# Mutating a minibinder against a homing endonuclease associated repeat protein

The target was a homing endonuclease associated repeat-containing protein from Halegenticoccus, or possibly one domain of it.

Target sequence: MGIRNRRGRPTEFTREDCIEALRTATERLGRAPTILEYQSLGLRPSSATIRNRLGGWTRAKRSAGVASGESRIESDE

Starting binder sequence: PSDAEIARRLRRSALFRRIVRSIIRELKETSYTARELAEEYFEDYKGYLKRRLSPREYEQLRRVFIREIEKAAA

Predicted starting complex, target first:
């Protein structure tokens, strides 16, 4: 049997939380997010947390399956 | 354009200023260096830049960008 349930959600974000947030951001934007685009969406966890948990922004996007192409910028200066 | 001219243009750019502020904040929250963060931020724009810049111009911009970030975060 060995089932372990958490008695409540911890205040720390898991790797899975980070992956899901990146997928949500990608759905909202229609493309893989830049760090700044992710920050502008106001999602949790923060981009810094995602970087910490997944070992870097590029690696995090790869882990979430959204880093298959280059980001596109429509109005970058 | 010279490296110095590119640096001046970057320092006036709203996008660059946003990146600098974000990196300074992240340096307080992570163990990454300013250079490592600069490389990751720049990577977000690689495709866009490579379609518009020659390989030489791209590498010059990348080098100056990273240097300017390191200066701003020092």
């Amino acid at each position: 049997m060995g089932i372990r349930n958490r008695r409540g959600r911890p205040t720390e974000f898991t790797r899975e939380d980070c992956i899901e947030a990146l997928r949500t951001a990608t759905e909202r934007l229609g493309r893989a997010p830049t760090i700044l685009e992710y920050q502008s969406l106001g999602l949790r966890p923060s981009s810094a947390t995602i970087r910490n948990r997944l070992g870097g922004w590029t690696r995090a996007k790869r882990s979430a399956g959204v880093a298959s192409g280059e980001s596109r910028i429509e109005s970058d200066e | 354009p010279s490296d110095a001219e590119i640096a001046r243009r970057l320092r006036r750019s709203a996008l660059f200023r946003r990146i600098v502020r974000s990196i300074i904040r992240e340096l307080k929250e992570t163990s990454y260096t300013a250079r490592e963060l600069a490389e990751e931020y720049f990577e977000d724009y690689k495709g866009y830049l490579k379609r518009r810049l020659s390989p030489r111009e791209y590498e010059q911009l990348r080098r100056v960008f990273i240097r300017e970030i390191e200066k701003a975060a020092a």

All structures and changes in binding described here were predicted by computer, not measured in the lab.

## Helices 1 and 2 at the edges of the site

Design 1 introduced R9Y into helix 1 of the starting binder, which served as the first baseline. R9 had no lasting contact with the target. The mutation was predicted to be harmless but brought no gain, and it was not kept. The tyrosine lay against target E77, while elsewhere binder L15 met target I73 and binder D44 gained a backbone hydrogen bond with target S71. These extra contacts, all with the target's C-terminal loop, apparently added little.

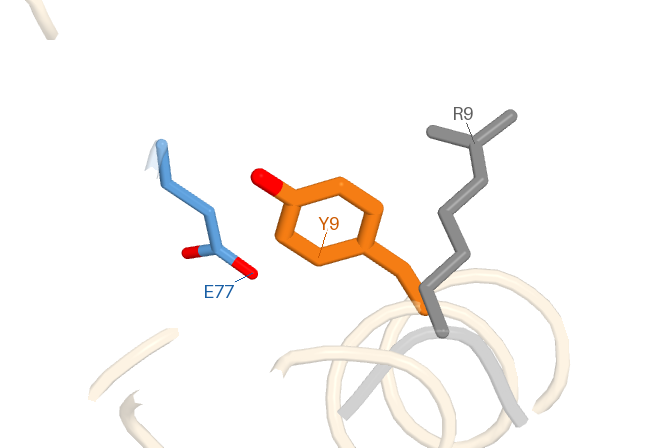
The R9Y mutation beside target E77, with the old side chain in gray, the new one in orange and the target in blue. Each close-up shows one of several predicted models, with close polar atoms joined by dashes; the text follows the consensus of the predictions, so the two can differ.

Design 2 made the mutation E29Q in helix 2, where the glutamate only grazed target A48. It scored about level with the baseline and was set aside. The glutamine brushed target A48 and N52 without engaging either. Because this exchange removes a charge while nearly preserving shape, the charge at position 29 seemed to matter little.

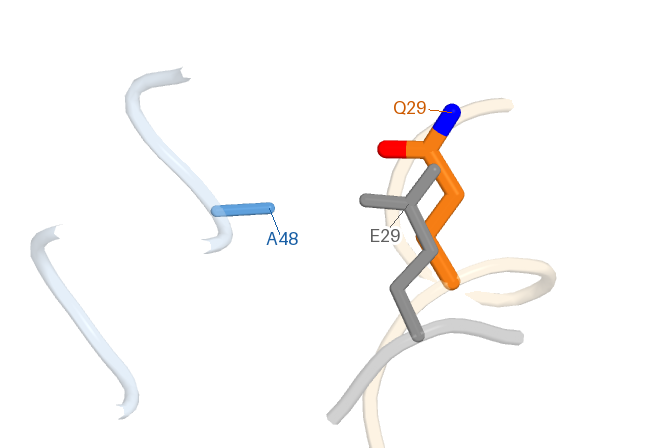
The E29Q mutation, shown with target A48.

## The polar contacts around target R51 and Q39

Design 3 reversed a charge in helix 3 with E40R. Binder E40 formed a salt bridge with target R51, rested against target G56 and W57, and accepted a hydrogen bond from the W57 backbone. The modelled interaction became far weaker, and the baseline stood. The mutant could not be placed reliably on the target, so its contacts could not be read. Arginine would probably repel target R51, and its side chain cannot replace a carboxylate as the acceptor for a backbone NH.

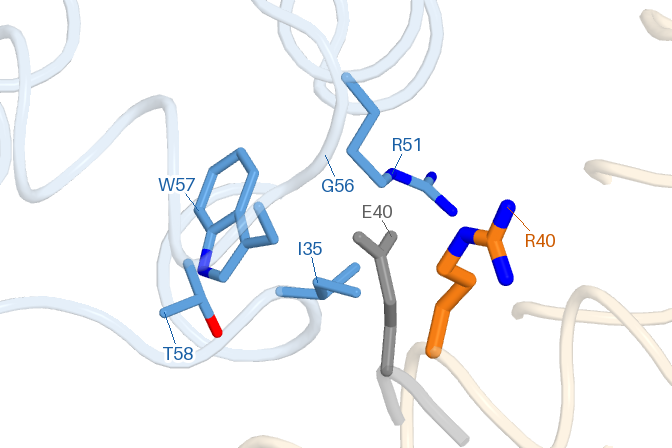
The E40R mutation among target I35, R51, G56, W57 and T58.

In design 4, S22G removed a helix 2 side chain that was hydrogen-bonded to target Q39. The result was a predicted loss, so serine was retained. Glycine made no consistent contact with the target, and a new contact between binder L15 and target I73 did not compensate. The missing hydrogen bond was a likely cause, although glycine also tends to destabilize helices, and this mutation could not separate the two effects.

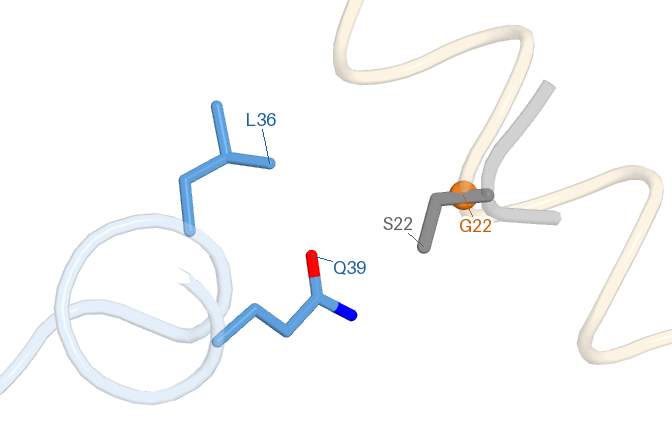
The S22G mutation, shown with target L36 and Q39.

Design 5 placed Y32Q in the loop between helices 2 and 3. The tyrosine leaned on target R51 and formed a hydrogen bond to its backbone. The modelled interaction got stronger, and this design became the baseline. The glutamine only skimmed target R51, and two other contacts disappeared: binder L37 with target R51, and binder E40 with target G56. The contacts therefore did not explain the gain. One possibility is that the bulky ring had constrained the way the binder settled around target R51, and that a smaller, flexible side chain eased the fit.

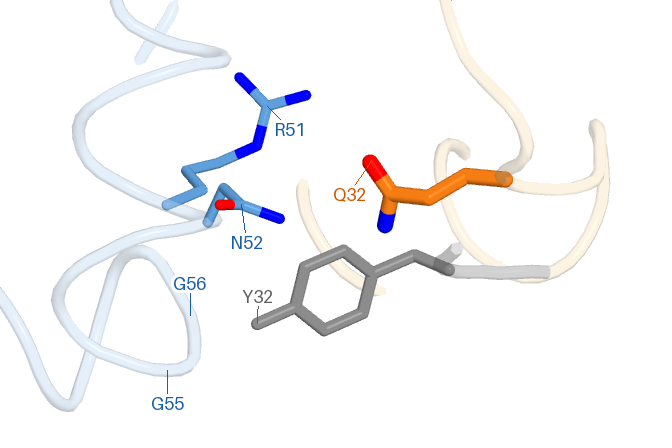
The Y32Q mutation near target R51, N52, G55 and G56.

## Along helix 3

Design 6 added K50R to the baseline that now carried Y32Q. Binder K50 made no regular contact with the target. There was neither a predicted gain nor a predicted loss, and lysine stayed. The arginine also remained clear of the target, so the exchange of one positive side chain for another presumably left the interface as it was.

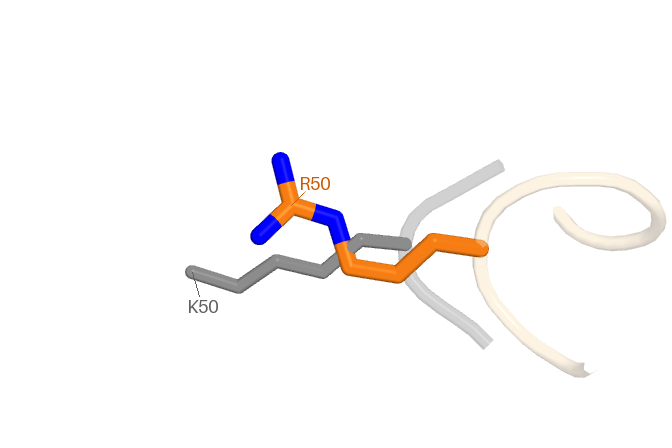
The K50R mutation, with no target residue near enough to be drawn.

Design 7 introduced E43P within helix 3, at a glutamate that made only glancing contact with target T58. It scored far below the baseline and was discarded. The binder shifted on the target, leaving the proline just within reach of target T34. Binder D44 gained contacts with target T34 and L36 but lost its hydrogen bond to target W57. Binder S22 also lost its bond to target Q39, and binder E40 no longer rested against target R51. Proline lacks the backbone NH that a helix needs, so it probably distorted the segment carrying E40 and D44. A residue with little contact of its own can still affect how its neighbors are presented.

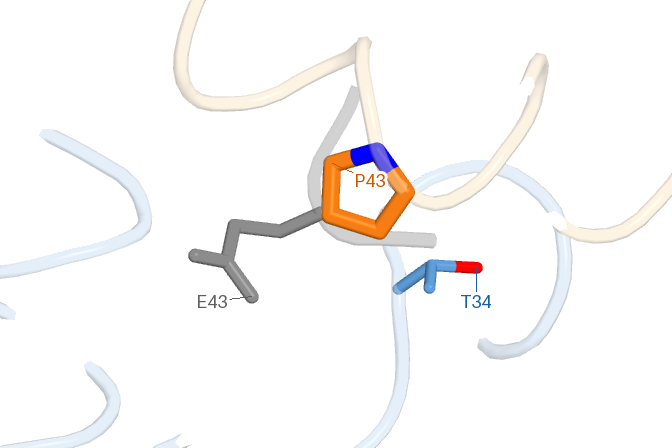
The E43P mutation near target T34, with the old binder laid onto the new pose.

Design 8 shortened a side chain by one methylene group with E40D. In the baseline, E40 lay against target R51, formed a salt bridge with it and hydrogen-bonded to the backbone of target W57. The predicted loss was large, and glutamate was kept. Aspartate preserved both interactions with target R51 but lost the bond to W57. Taken with E40R, this suggested that negative charge alone was insufficient: the carboxylate also needed the reach to serve both partners at once.

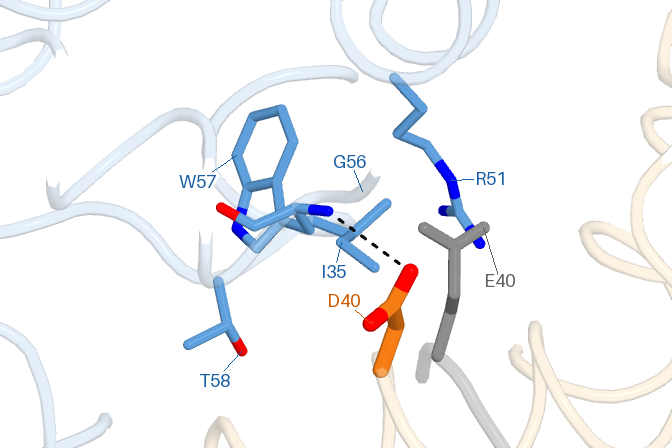
The E40D mutation among target I35, R51, G56, W57 and T58.

## The surface around target T34, I35 and L36

Design 9 reversed a charge in helix 2 with R18D. The arginine had rested against target L36. This mutation was predicted to be helpful, and R18D/Y32Q became the baseline. The aspartate hardly reached L36 and found no new partner, so direct contacts offered no explanation. The target sequence has more basic than acidic residues, and replacing a positive charge with a negative one may have improved the longer-range electrostatics.

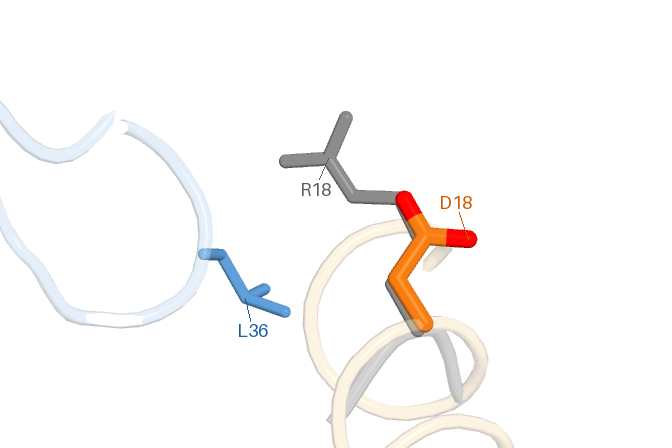
The R18D mutation beside target L36.

Design 10 made the mutation D44F in helix 3. Binder D44 sat against target T34, hydrogen-bonded to target W57 and the backbone of target I35, and formed a salt bridge with target K61. It also had a backbone hydrogen bond with target S71. The mutation was predicted to be very harmful and was dropped. No trustworthy binding arrangement emerged for the mutant. A phenyl ring can supply neither the salt bridge nor the side-chain hydrogen bonds, and it was probably too bulky for a polar site occupied by a small carboxylate.

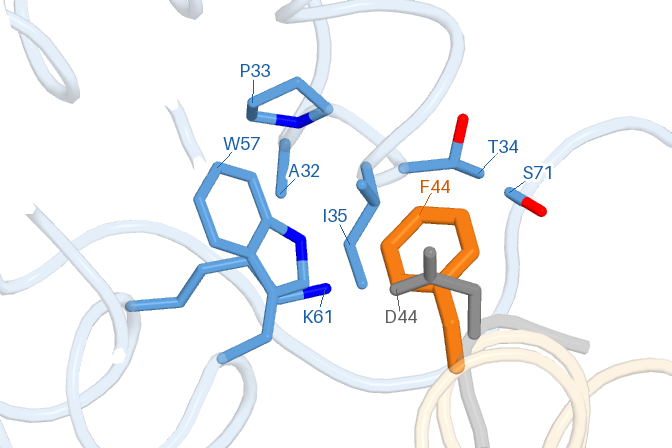
The D44F variant laid onto the earlier design's pose, with target A32, P33, T34, I35, W57, K61 and S71.

## The flanking positions of helices 1, 4 and 2

Design 11 applied R9Y to the R18D/Y32Q baseline, in which R9 again had no steady partner on the target. The modelled interaction was essentially unchanged, and the mutation was not adopted. This time the tyrosine merely grazed target E77. Similar results in two backgrounds suggested that a ring near the target's last residue had little to offer.

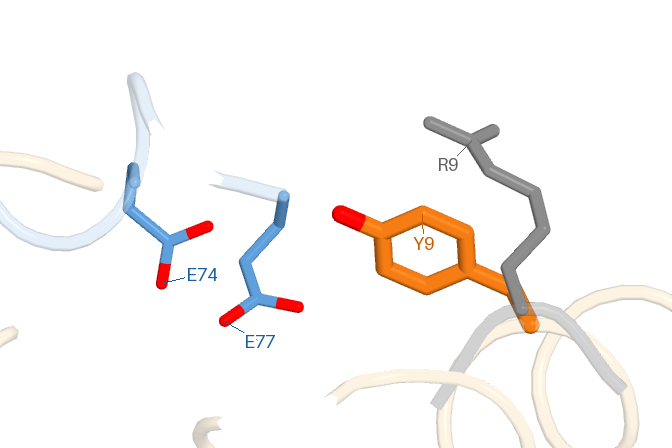
The R9Y mutation, shown with target E74 and E77.

In design 12, R56A trimmed a helix 4 side chain that made no persistent contact with the target. It was predicted to be harmless, with no benefit to carry forward. Alanine was likewise out of contact. Since this mutation also removed a positive charge, any electrostatic benefit at position 18 was unlikely to reflect the binder's net charge alone.

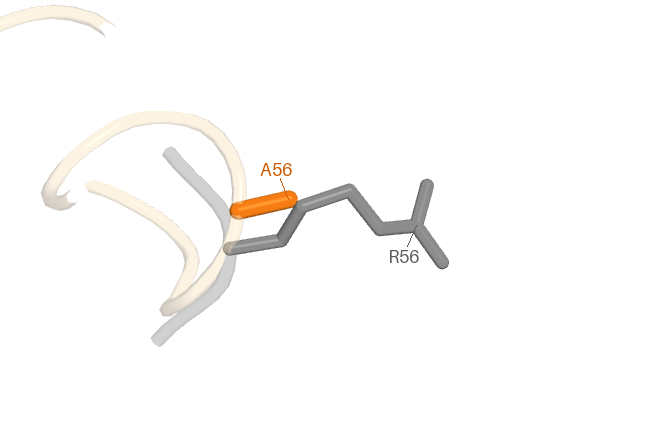
The R56A mutation, with no target residue close enough to appear.

Design 13 introduced V20A in helix 2, at a valine with no stable target contact. It scored about the same as the baseline, which remained in place. The alanine did not engage the target either, although binder L15 came to rest against target I73. The valine's extra bulk seemed dispensable for the modelled interface, and the L15 contact once more appeared without a gain.

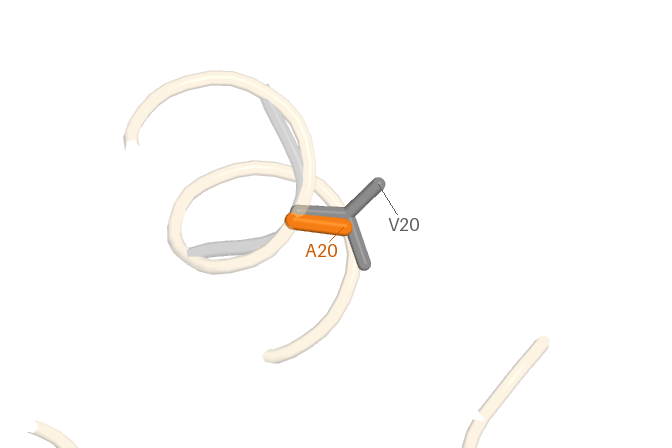
The V20A mutation, with no target residue in drawing range.

## The positions facing target R51, L36 and E77

Design 14 tested E40R in the R18D/Y32Q background. Here binder E40 nestled against target R51 and W57, with its salt bridge to the former and its hydrogen bond to the backbone of the latter. The design scored far below the baseline and was rejected. As in design 3, the mutant had no reliable placement on the target. The two retained mutations had apparently not relieved the need for glutamate at this position.

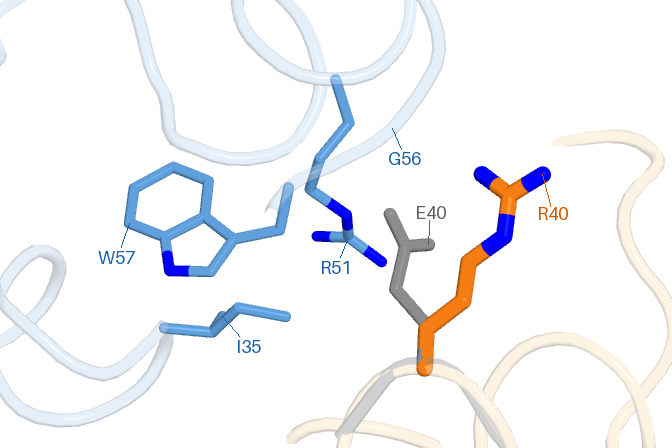
The E40R variant laid onto the earlier design's pose, with target I35, R51, G56 and W57.

Design 15 made the mutation D18L, replacing an aspartate that lightly brushed target L36. The modelled interaction got weaker, so D18 stayed. Leucine made only the same marginal contact, and no real hydrophobic pairing formed with L36. Aspartate had now scored above both arginine and leucine. This was consistent with a preference for a short, negative side chain, although the contacts did not reveal why.

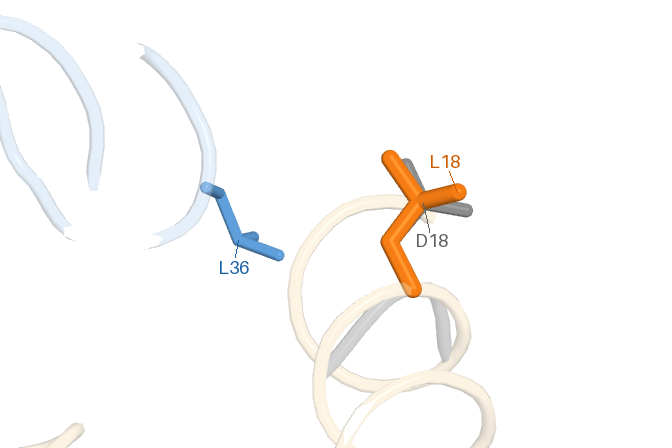
The D18L mutation beside target L36.

Design 16 placed L10N in helix 1, where the leucine just reached target E77. The predicted effect was neutral, and the baseline was unchanged. Asparagine had no steady contact with the target. Elsewhere, binder L15 gained contact with target I73, while binder E40 lost its close packing with target W57 and the binder's own R51 lost its packing with target E70. These changes were presumably minor or offset one another.

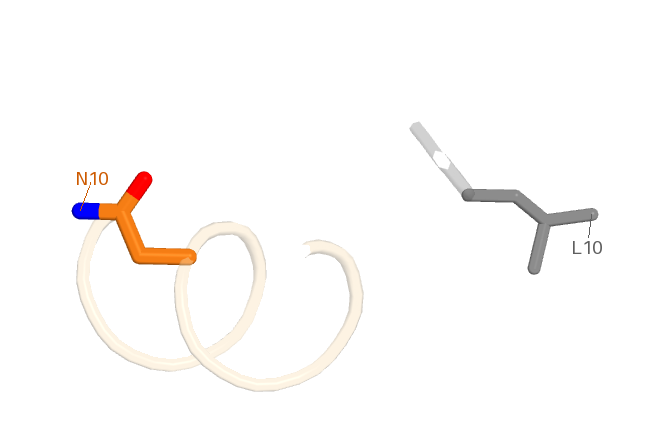
The L10N mutation, with the old binder laid onto the new pose and no target residue near enough to be drawn.

## The interface as a whole

The best design overall was design 9, carrying R18D/Y32Q. It scored far above the starting binder, and its interface was predicted with confidence.

Final binder sequence: PSDAEIARRLRRSALFRDIVRSIIRELKETSQTARELAEEYFEDYKGYLKRRLSPREYEQLRRVFIREIEKAAA

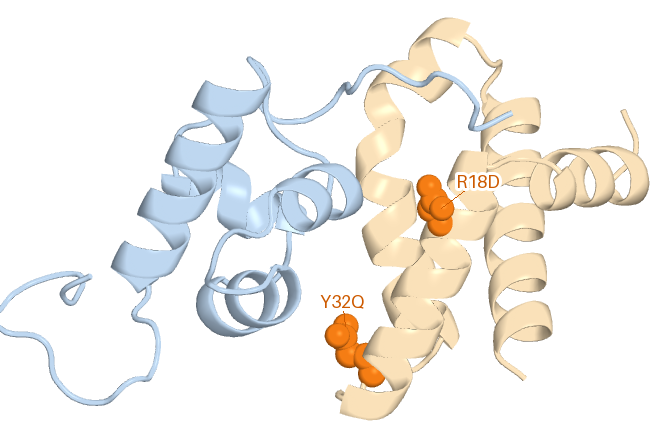
The whole final complex, with the target in pale blue, the binder in pale orange and the side chains of R18D/Y32Q as orange spheres.

The predictions favored a binder anchored by two acidic residues on helix 3. Position 40 called for glutamate, long enough to join target R51 to the backbone of target W57. Position 44 suited aspartate, which engaged target T34, I35, W57 and K61, although phenylalanine was the only alternative tried. On helix 2, serine at position 22, with its hydrogen bond to target Q39, was preferred to glycine.

Other contacts were present in the model but were never tested by mutation. Binder I19 and Y41 covered target L36, and Y41 also met target I35 and hydrogen-bonded to target Q39. Binder Y45 lay against target T34, and binder E26 formed a second salt bridge with target R51. Binder L15, Y48, R51 and L61 lined the target's C-terminal loop.

Around this core, the predictions favored aspartate over arginine or leucine at position 18 and glutamine over tyrosine at position 32, even though each made less contact than the starting residue. Mutations at positions 9, 10, 20, 29, 50 and 56 made little difference. The changes most strongly disfavored were shortening E40 or reversing its charge, putting a bulky nonpolar ring in place of D44, and inserting proline into the helix between them.